Student: The target is an archaeal PRC-barrel domain-containing protein: MAIFSNEIFGRDVVDSHNEKLGEIRDFVIDKLSGSVTQIVVKLEANLDPGMLPWEYHNGLLNIPIDDVSRISNRIHLRK

The starting nanobody, numbered sequentially along its chain, is: QVQLVESGGALVQPGGSLRLSCAASGFTLSYGIVRWYRQAPGKEREWVAGISLVYGVTKYEDSVKGRFTISRDDARNTVYLQMNSLKPEDTAVYYCAKSPRYTPPDGAPYWGQGTQVTVSS

This is the structural model for those sequences.
Amino acid sequence: MAIFSNEIFGRDVVDSHNEKLGEIRDFVIDKLSGSVTQIVVKLEANLDPGMLPWEYHNGLLNIPIDDVSRISNRIHLRK
Amino acid sequence: QVQLVESGGALVQPGGSLRLSCAASGFTLSYGIVRWYRQAPGKEREWVAGISLVYGVTKYEDSVKGRFTISRDDARNTVYLQMNSLKPEDTAVYYCAKSPRYTPPDGAPYWGQGTQVTVSS
């Protein structure tokens, strides 16, 4: 199944415990393959990025696409 | 009756090692963060180390990096602080605290009673 990017942006990103980590803001696309390799997530203000396993810069997490388990009205992470 | 109990504190010589334990009862250490703090006489309590329980991400205060290692044992529902190359300035009461979410180190809801570590010859 497929989904359009304009339907995804702003959706909540939740961890394996259904706790909100943030909202999806962008995709990272590999220019050579055209594949989405990461999602860009605006981290919730009350969370500590230093205790999460993902790269963090200026309020944004870079989460590998392989860490996404499924997409519903929210983006579900495997962890 | 939800509790965190620290243990393993002792008197050791400089250069020695200790392993502290933070055992949880009444709940499972399965989500959020466990952090170690310490408080020396006449000083404010300071953060030492932390571990995220789902991700296993560890962080250390600069003065203990390379000497202290935080880890966990799910079967024993316990987090450990392995302290090597101990120095007199490591002397303090050590506390563990548990945050139920991945929040910054302020306002942790569950504290232990503390365990005394003394490093002197």
């Amino acid at each position: 199944m497929a989904i359009f990017s304009n339907e995804i942006f702003g959706r909540d990103v939740v961890d394996s415990h259904n706790e909100k980590l943030g909202e999806i803001r962008d995709f990272v696309i590999d220019k050579l393959s055209g594949s989405v390799t990461q999602i860009v997530v605006k981290l919730e203000a009350n969370l500590d990025p230093g205790m999460l396993p993902w790269e963090y810069h200026n309020g944004l997490l870079n989460i590998p696409i392989d860490d996404v388990s499924r997409i519903s009205n929210r983006i579900h992470l495997r962890k | 009756q939800v509790q965190l109990v620290e243990s393993g504190g002792a008197l050791v010589q400089p250069g020695g090692s200790l392993r502290l334990s933070c055992a949880a009862s009444g709940f499972t250490l399965s989500y959020g963060i466990v952090r170690w703090y310490r408080q020396a006489p006449g000083k404010e309590r300071e953060w030492v180390a932390g571990i995220s329980l789902v991700y296993g991400v560890t962080k250390y205060e600069d003065s203990v990096k390379g000497r202290f290692t935080i880890s966990r044992d799910d079967a024993r529902n316990t987090v450990y602080l392995q302290m090597n190359s101990l120095k007199p300035e490591d002397t303090a009461v050590y506390y563990c605290a548990k945050s139920p979410r991945y929040t910054p180190p302020d306002g942790a809801p569950y504290w232990g009673q503390g365990t005394q570590v003394t490093v002197s010859s």

Tutor: All the structures and binding effects here are predicted rather than measured.

Student: Do the binder mutations Y31T and R101N strengthen binding?

Tutor: No, predicted binding gets far weaker. In the starting design, our first template, Y31 hydrogen-bonds to target D15 and rests against H17 and E19, while the binder's R101 forms a salt bridge with E19. The variant has no reliable pose, perhaps because shorter, neutral side chains cannot serve this acidic patch.

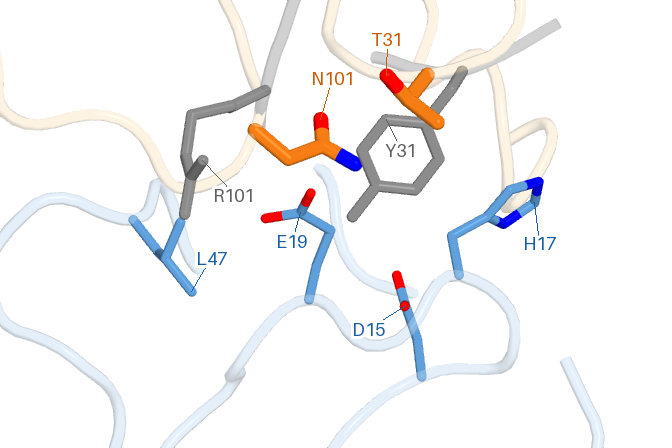
Y31T and R101N near target D15, H17 and E19, with old side chains gray, new ones orange and target residues blue. These views use one predicted model apiece and draw its polar contacts as dashes; only those that persist from model to model count as bonds in the text.

Student: Would you expect R35H, V57S and Y102M to destabilise the complex?

Tutor: Yes, it is likely much less stable, and its arrangement is uncertain. In the template, R35 pairs with target D48, V57 lies against target M51, L52 and P53, and Y102 touches target L52. Losing charge and hydrophobic surface together may explain the drop.

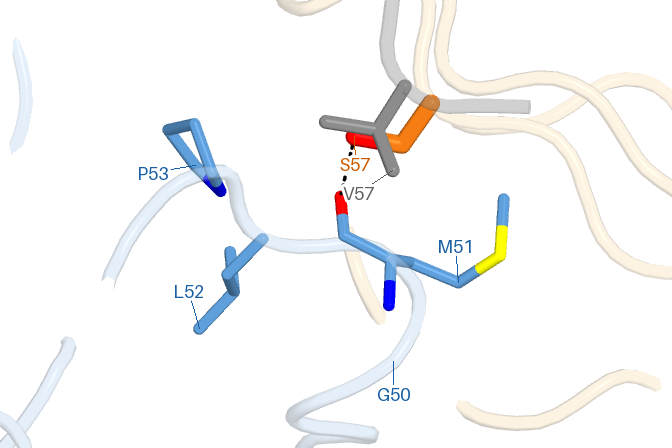
V57S beside target G50, M51, L52 and P53.

Student: Does the nanobody bind better with S30T, G50L and V54A?

Tutor: No, it is predicted to bind far worse, with no dependable placement. The binder's S30 and G50 only graze target H17 and M51 respectively, while V54 meets target K79. Leucine might crowd the space glycine leaves, and alanine offers less packing.

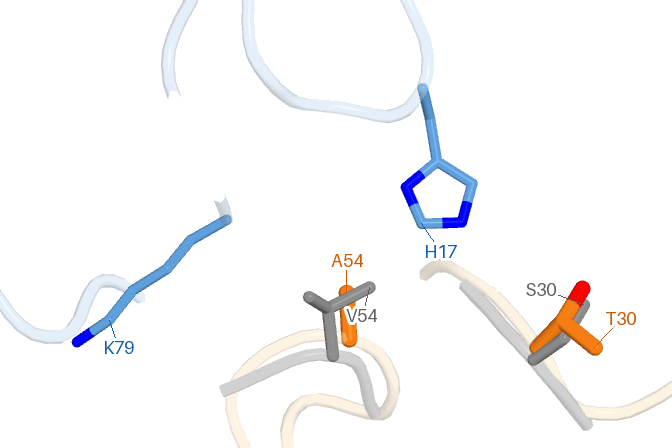
V54A and S30T with target H17 and K79.

Student: What do I33Y, K59S and P105V do to affinity?

Tutor: They lower predicted affinity sharply. I33 and K59 both sit against target M51, and P105 brushes target D48. A bulky tyrosine and a short serine could spoil the fit around the methionine, but there is no trustworthy pose to confirm that.

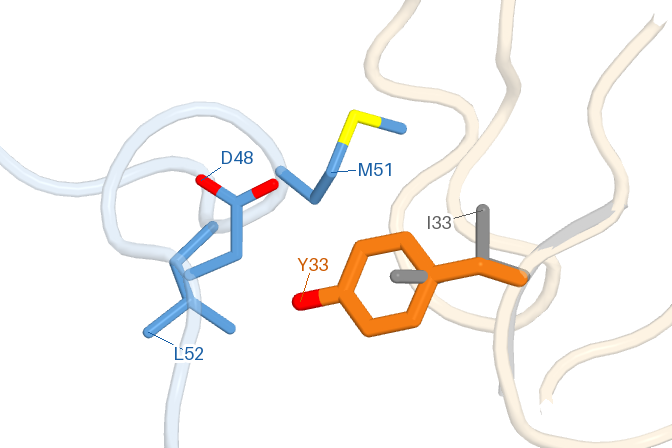
I33Y laid onto the template's pose, near target D48, M51 and L52.

Student: Do Y31F, Y55M and T103E strengthen binding?

Tutor: No, modelled binding gets far weaker, and the pose is unresolved. Phenylalanine lacks Y31's hydroxyl, and methionine replaces a tyrosine that touches target L52, P53 and W54 and hydrogen-bonds to K79's backbone. T103E may also bring negative charge too near target D48.

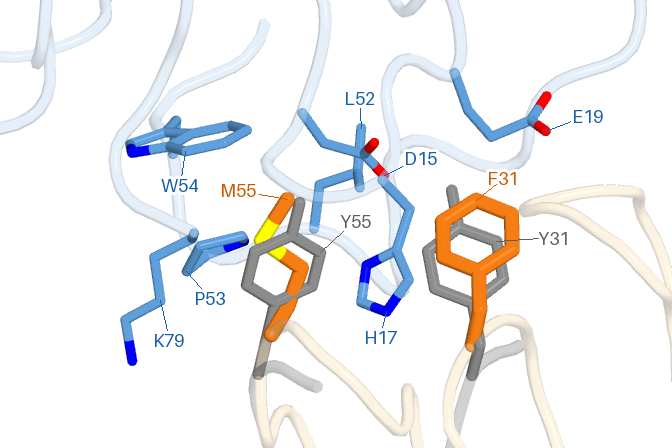
Y55M and Y31F with target D15, H17, E19, P53, W54 and K79.

Student: Would you expect G107D and P109D to destabilise the complex?

Tutor: No, it is likely stabilised, and this variant becomes the template. Neither CDR3 position holds a steady contact with the target before or after. The binder's K59 gains a salt bridge to target D48, so the benefit may be indirect.

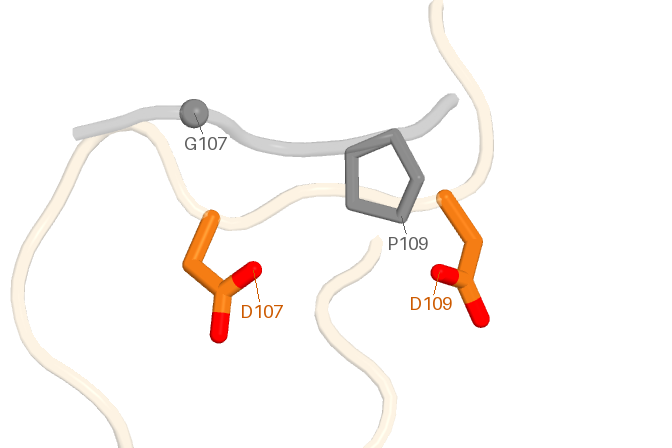
G107D and P109D, with no target residue close enough to draw.

Student: Is binding better with Y31I and Y55M?

Tutor: No, it is computed to be far worse, without a convincing pose. Both replacements are hydrophobic, but neither has an aromatic ring or a hydroxyl. The tyrosines' hydrogen bonds to target D15 and the K79 backbone are probably lost.

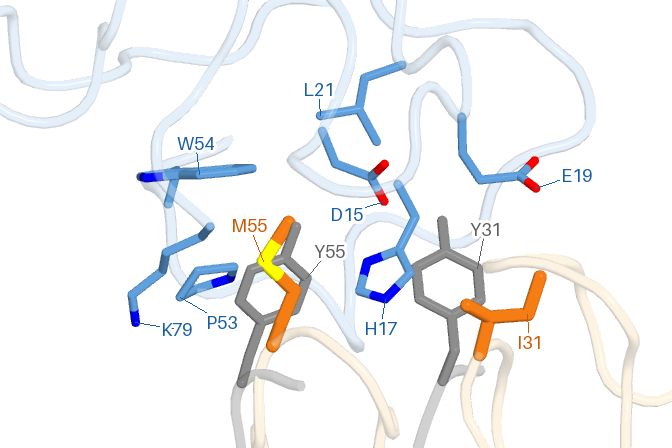
Y55M and Y31I near target D15, H17, E19, P53, W54 and K79.

Student: What do Y31N and Y55D do to affinity?

Tutor: Nothing meaningful; predicted affinity holds steady, and the template stays. N31 still touches target H17, and D55 touches target P53 and K79. The tyrosines' hydrogen bonds go, as do R35's salt bridge and S52's hold on target M51. However, binder R101 gains a salt bridge and Y102 a hydrogen bond to target D15, which may compensate. So the two tyrosines are not indispensable.

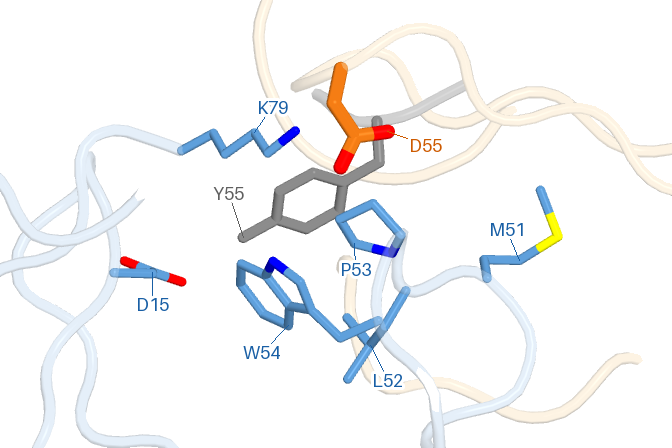
Y55D with target L52, P53, W54 and K79.

Student: Do S30D, R35H and S52W strengthen binding?

Tutor: No, binding is expected to get far weaker, and no clear pose emerges. Mostly neutral histidine is a poor substitute for arginine opposite target D48. In CDR2, S52 hydrogen-bonds to target M51's backbone, where tryptophan may be too large.

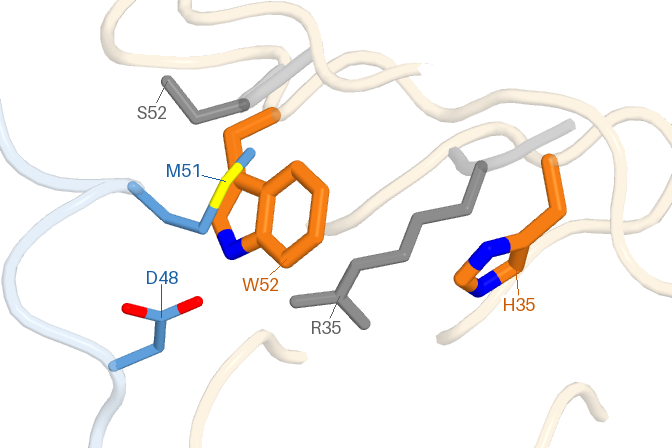
S52W and R35H beside target D48 and M51.

Student: Would you expect S52N and P104G to destabilise the complex?

Tutor: No, it is likely stabilised, and both mutations join the template. N52 keeps the hydrogen bond to target M51, though not the packing. G104 gives up proline's close fit against target L47 and D48, and Y55 leaves target L52. Meanwhile, binder R101, Y102 and T103 settle against target E19, L21 and N46 respectively. Glycine may let CDR3 adjust, but neither mutation is tested alone.

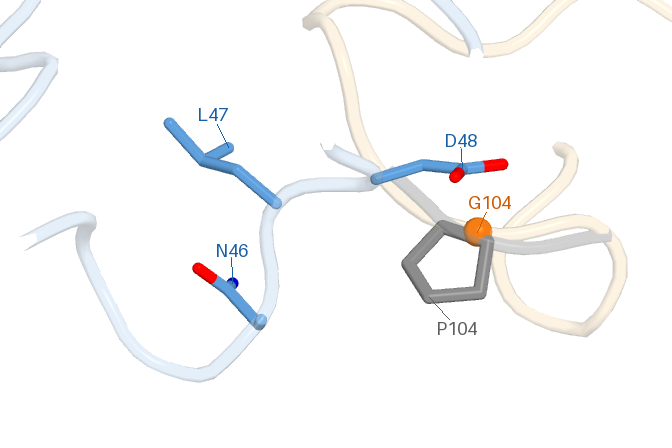
P104G near target N46, L47 and D48.

Student: Does the nanobody bind better with Y31N and Y102S?

Tutor: No, far worse in the prediction. N31 loses the hydrogen bond to target D15 and only skims H17 and E19. S102 keeps the backbone hydrogen bond to target D48 but loses the hydrophobic contact with L21 and L52. Since Y31N is tolerated alongside Y55D, the missing ring at 102 is a plausible cause, though the templates differ.

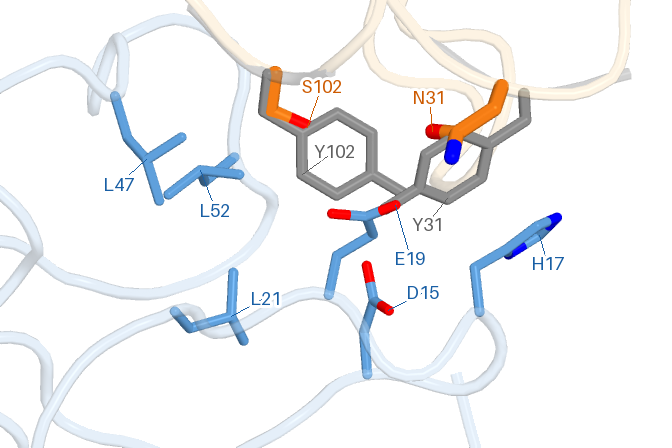
Y102S and Y31N with target D15, H17, E19, L21 and L52.

Student: What do N52S, T58I and D107G do to affinity?

Tutor: They lower predicted affinity. Restoring S52 recovers packing against target M51, but Y102 loses target L21 and T103 loses target N46. Binder positions 58 and 107 make no lasting target contact either way, so the cost is hard to assign.

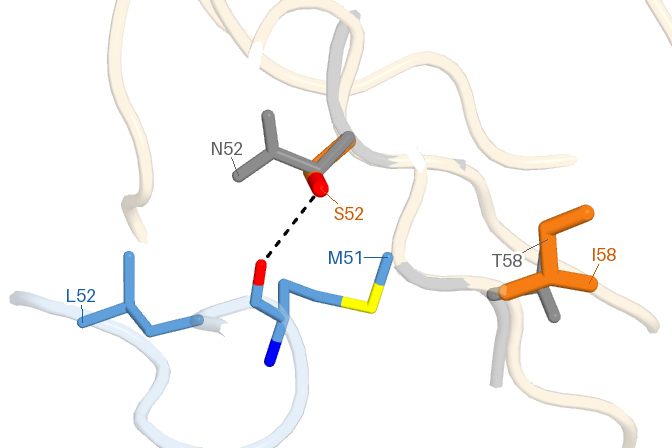
N52S and T58I with target M51 and L52.

Student: Do R35E and V54T strengthen binding?

Tutor: No, computed binding gets far weaker. T54 touches target K79 as valine does, but E35 loses the salt bridge to target D48 and may repel it. Y102 also loses its backbone bond to D48, and Y31 packs less, suggesting a wider disturbance.

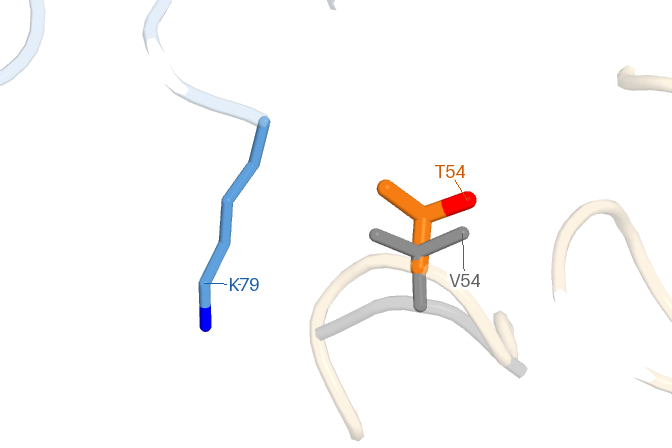
V54T beside target K79.

Student: Would you expect V54D and Y102W to destabilise the complex?

Tutor: Yes, it is likely destabilised a great deal. W102 reaches further than tyrosine, adding target L47, W54 and a hydrogen bond to D15. Yet binder Y31 loses its hold on target D15 and E19, and D54 scarcely reaches target K79. The larger ring may gain its contacts at Y31's expense.

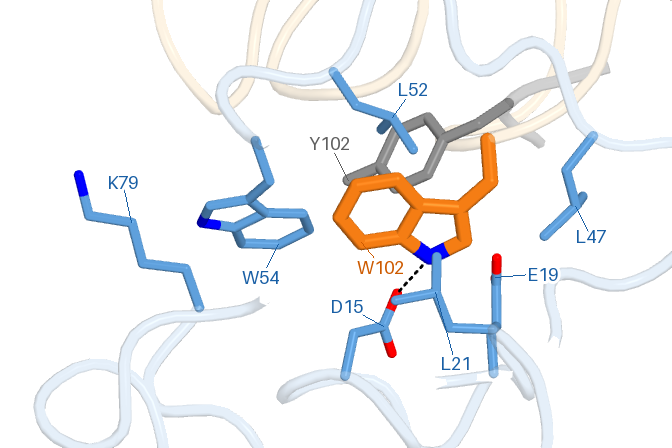
Y102W among target D15, L21, L47, L52 and W54.

Student: Is binding better with I33R and Y55S?

Tutor: No, it is predicted to be far worse, and the binder cannot be placed reliably. Arginine puts a charge where isoleucine meets the hydrophobic target M51. Serine is probably too small to cover target P53, W54 and K79 as Y55 does.

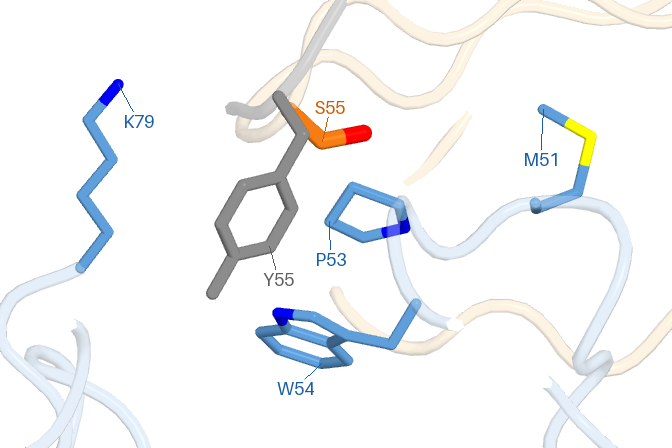
Y55S laid onto the template's pose, near target P53, W54 and K79.

Student: What do S30D, P100R and A108V do to affinity?

Tutor: They raise predicted affinity, and all three enter the template. D30 in CDR1 now lightly touches target H17, while CDR3 positions 100 and 108 have no steady target contact before or after. The contacts do not explain this gain.

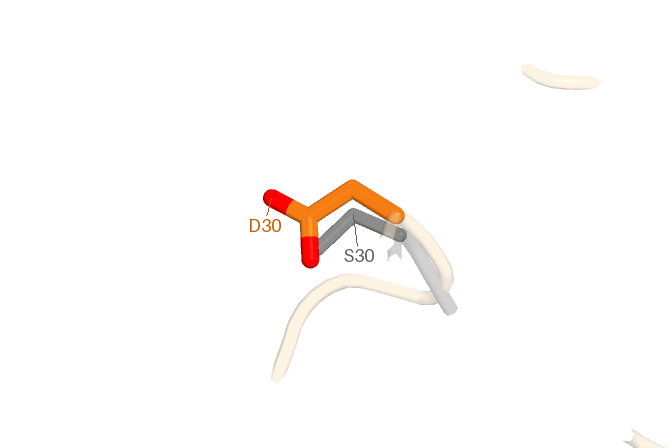
S30D, with no target residue close enough to draw.

Student: Do R35V, V57I and Y102F strengthen binding?

Tutor: No, modelled binding gets far weaker. V35 cannot form the salt bridge to target D48, and I57 loses target L52. F102 shifts from target L21 and L52 to M51, dropping its backbone bond to D48. Losing both links to that aspartate probably contributes.

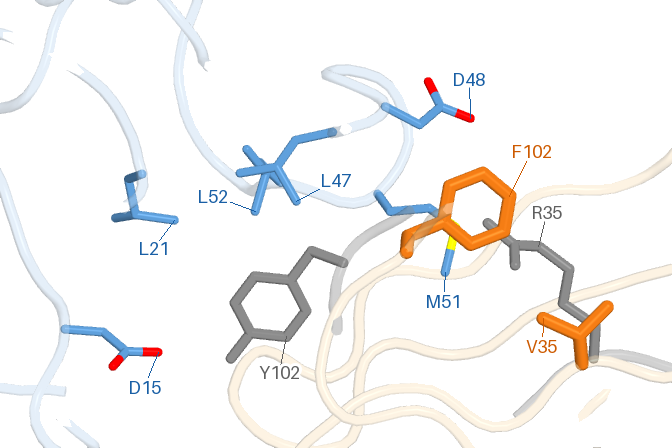
Y102F and R35V with target L21, D48, M51 and L52.

Student: Would you expect Y31G, K59R and T103F to destabilise the complex?

Tutor: Yes, it is likely destabilised. R59 gains a hydrogen bond to target G50's backbone, and F103 touches target L47 as well as N46. But G31 loses all of tyrosine's contacts with target D15, H17 and E19, which may outweigh those additions.

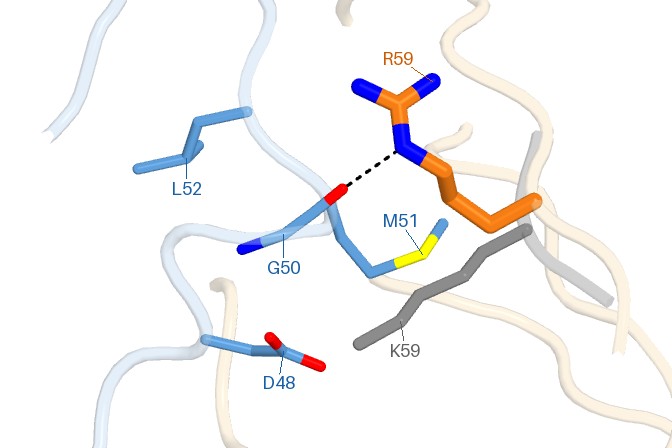
K59R near target D48, G50, M51 and L52.

Student: Which design is best overall?

Tutor: The one carrying S30D, S52N, P100R, P104G, G107D, A108V and P109D, predicted to bind far better than the start and with a confidently modelled interface: QVQLVESGGALVQPGGSLRLSCAASGFTLDYGIVRWYRQAPGKEREWVAGINLVYGVTKYEDSVKGRFTISRDDARNTVYLQMNSLKPEDTAVYYCAKSRRYTGPDDVDYWGQGTQVTVSS

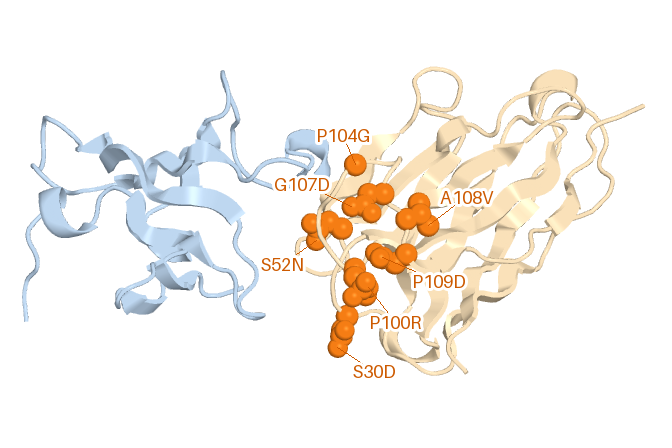
The final complex, with the target pale blue, the binder pale orange and side chains that differ from the start as orange spheres.

Student: What does this target want from a binder?

Tutor: The predictions favor arginine at binder position 35 to pair with target D48, and tyrosine at 102, with its ring against target L21 and L52 and its backbone bonded to D48. Every variant changing either fares far worse, though always with other mutations present. Binder Y31 and R101 suit the acidic patch around target D15 and E19, while V54 and Y55 meet target K79, with Y55 also covering target P53 and W54. The polar pair N31 and D55 is tolerated on one template.

Around target M51, the predictions favor aliphatic side chains at 33 and 57, lysine at 59 and a compact hydrogen-bonding residue at 52, with asparagine there accompanied by glycine at 104. They disfavor removing the positive charge at 35, adding bulk at 33, 50 or 52, and swapping the tyrosines at 31 and 55 for purely hydrophobic residues. The predicted gains come from keeping the central contacts while changing mostly positions that touch the target little or not at all.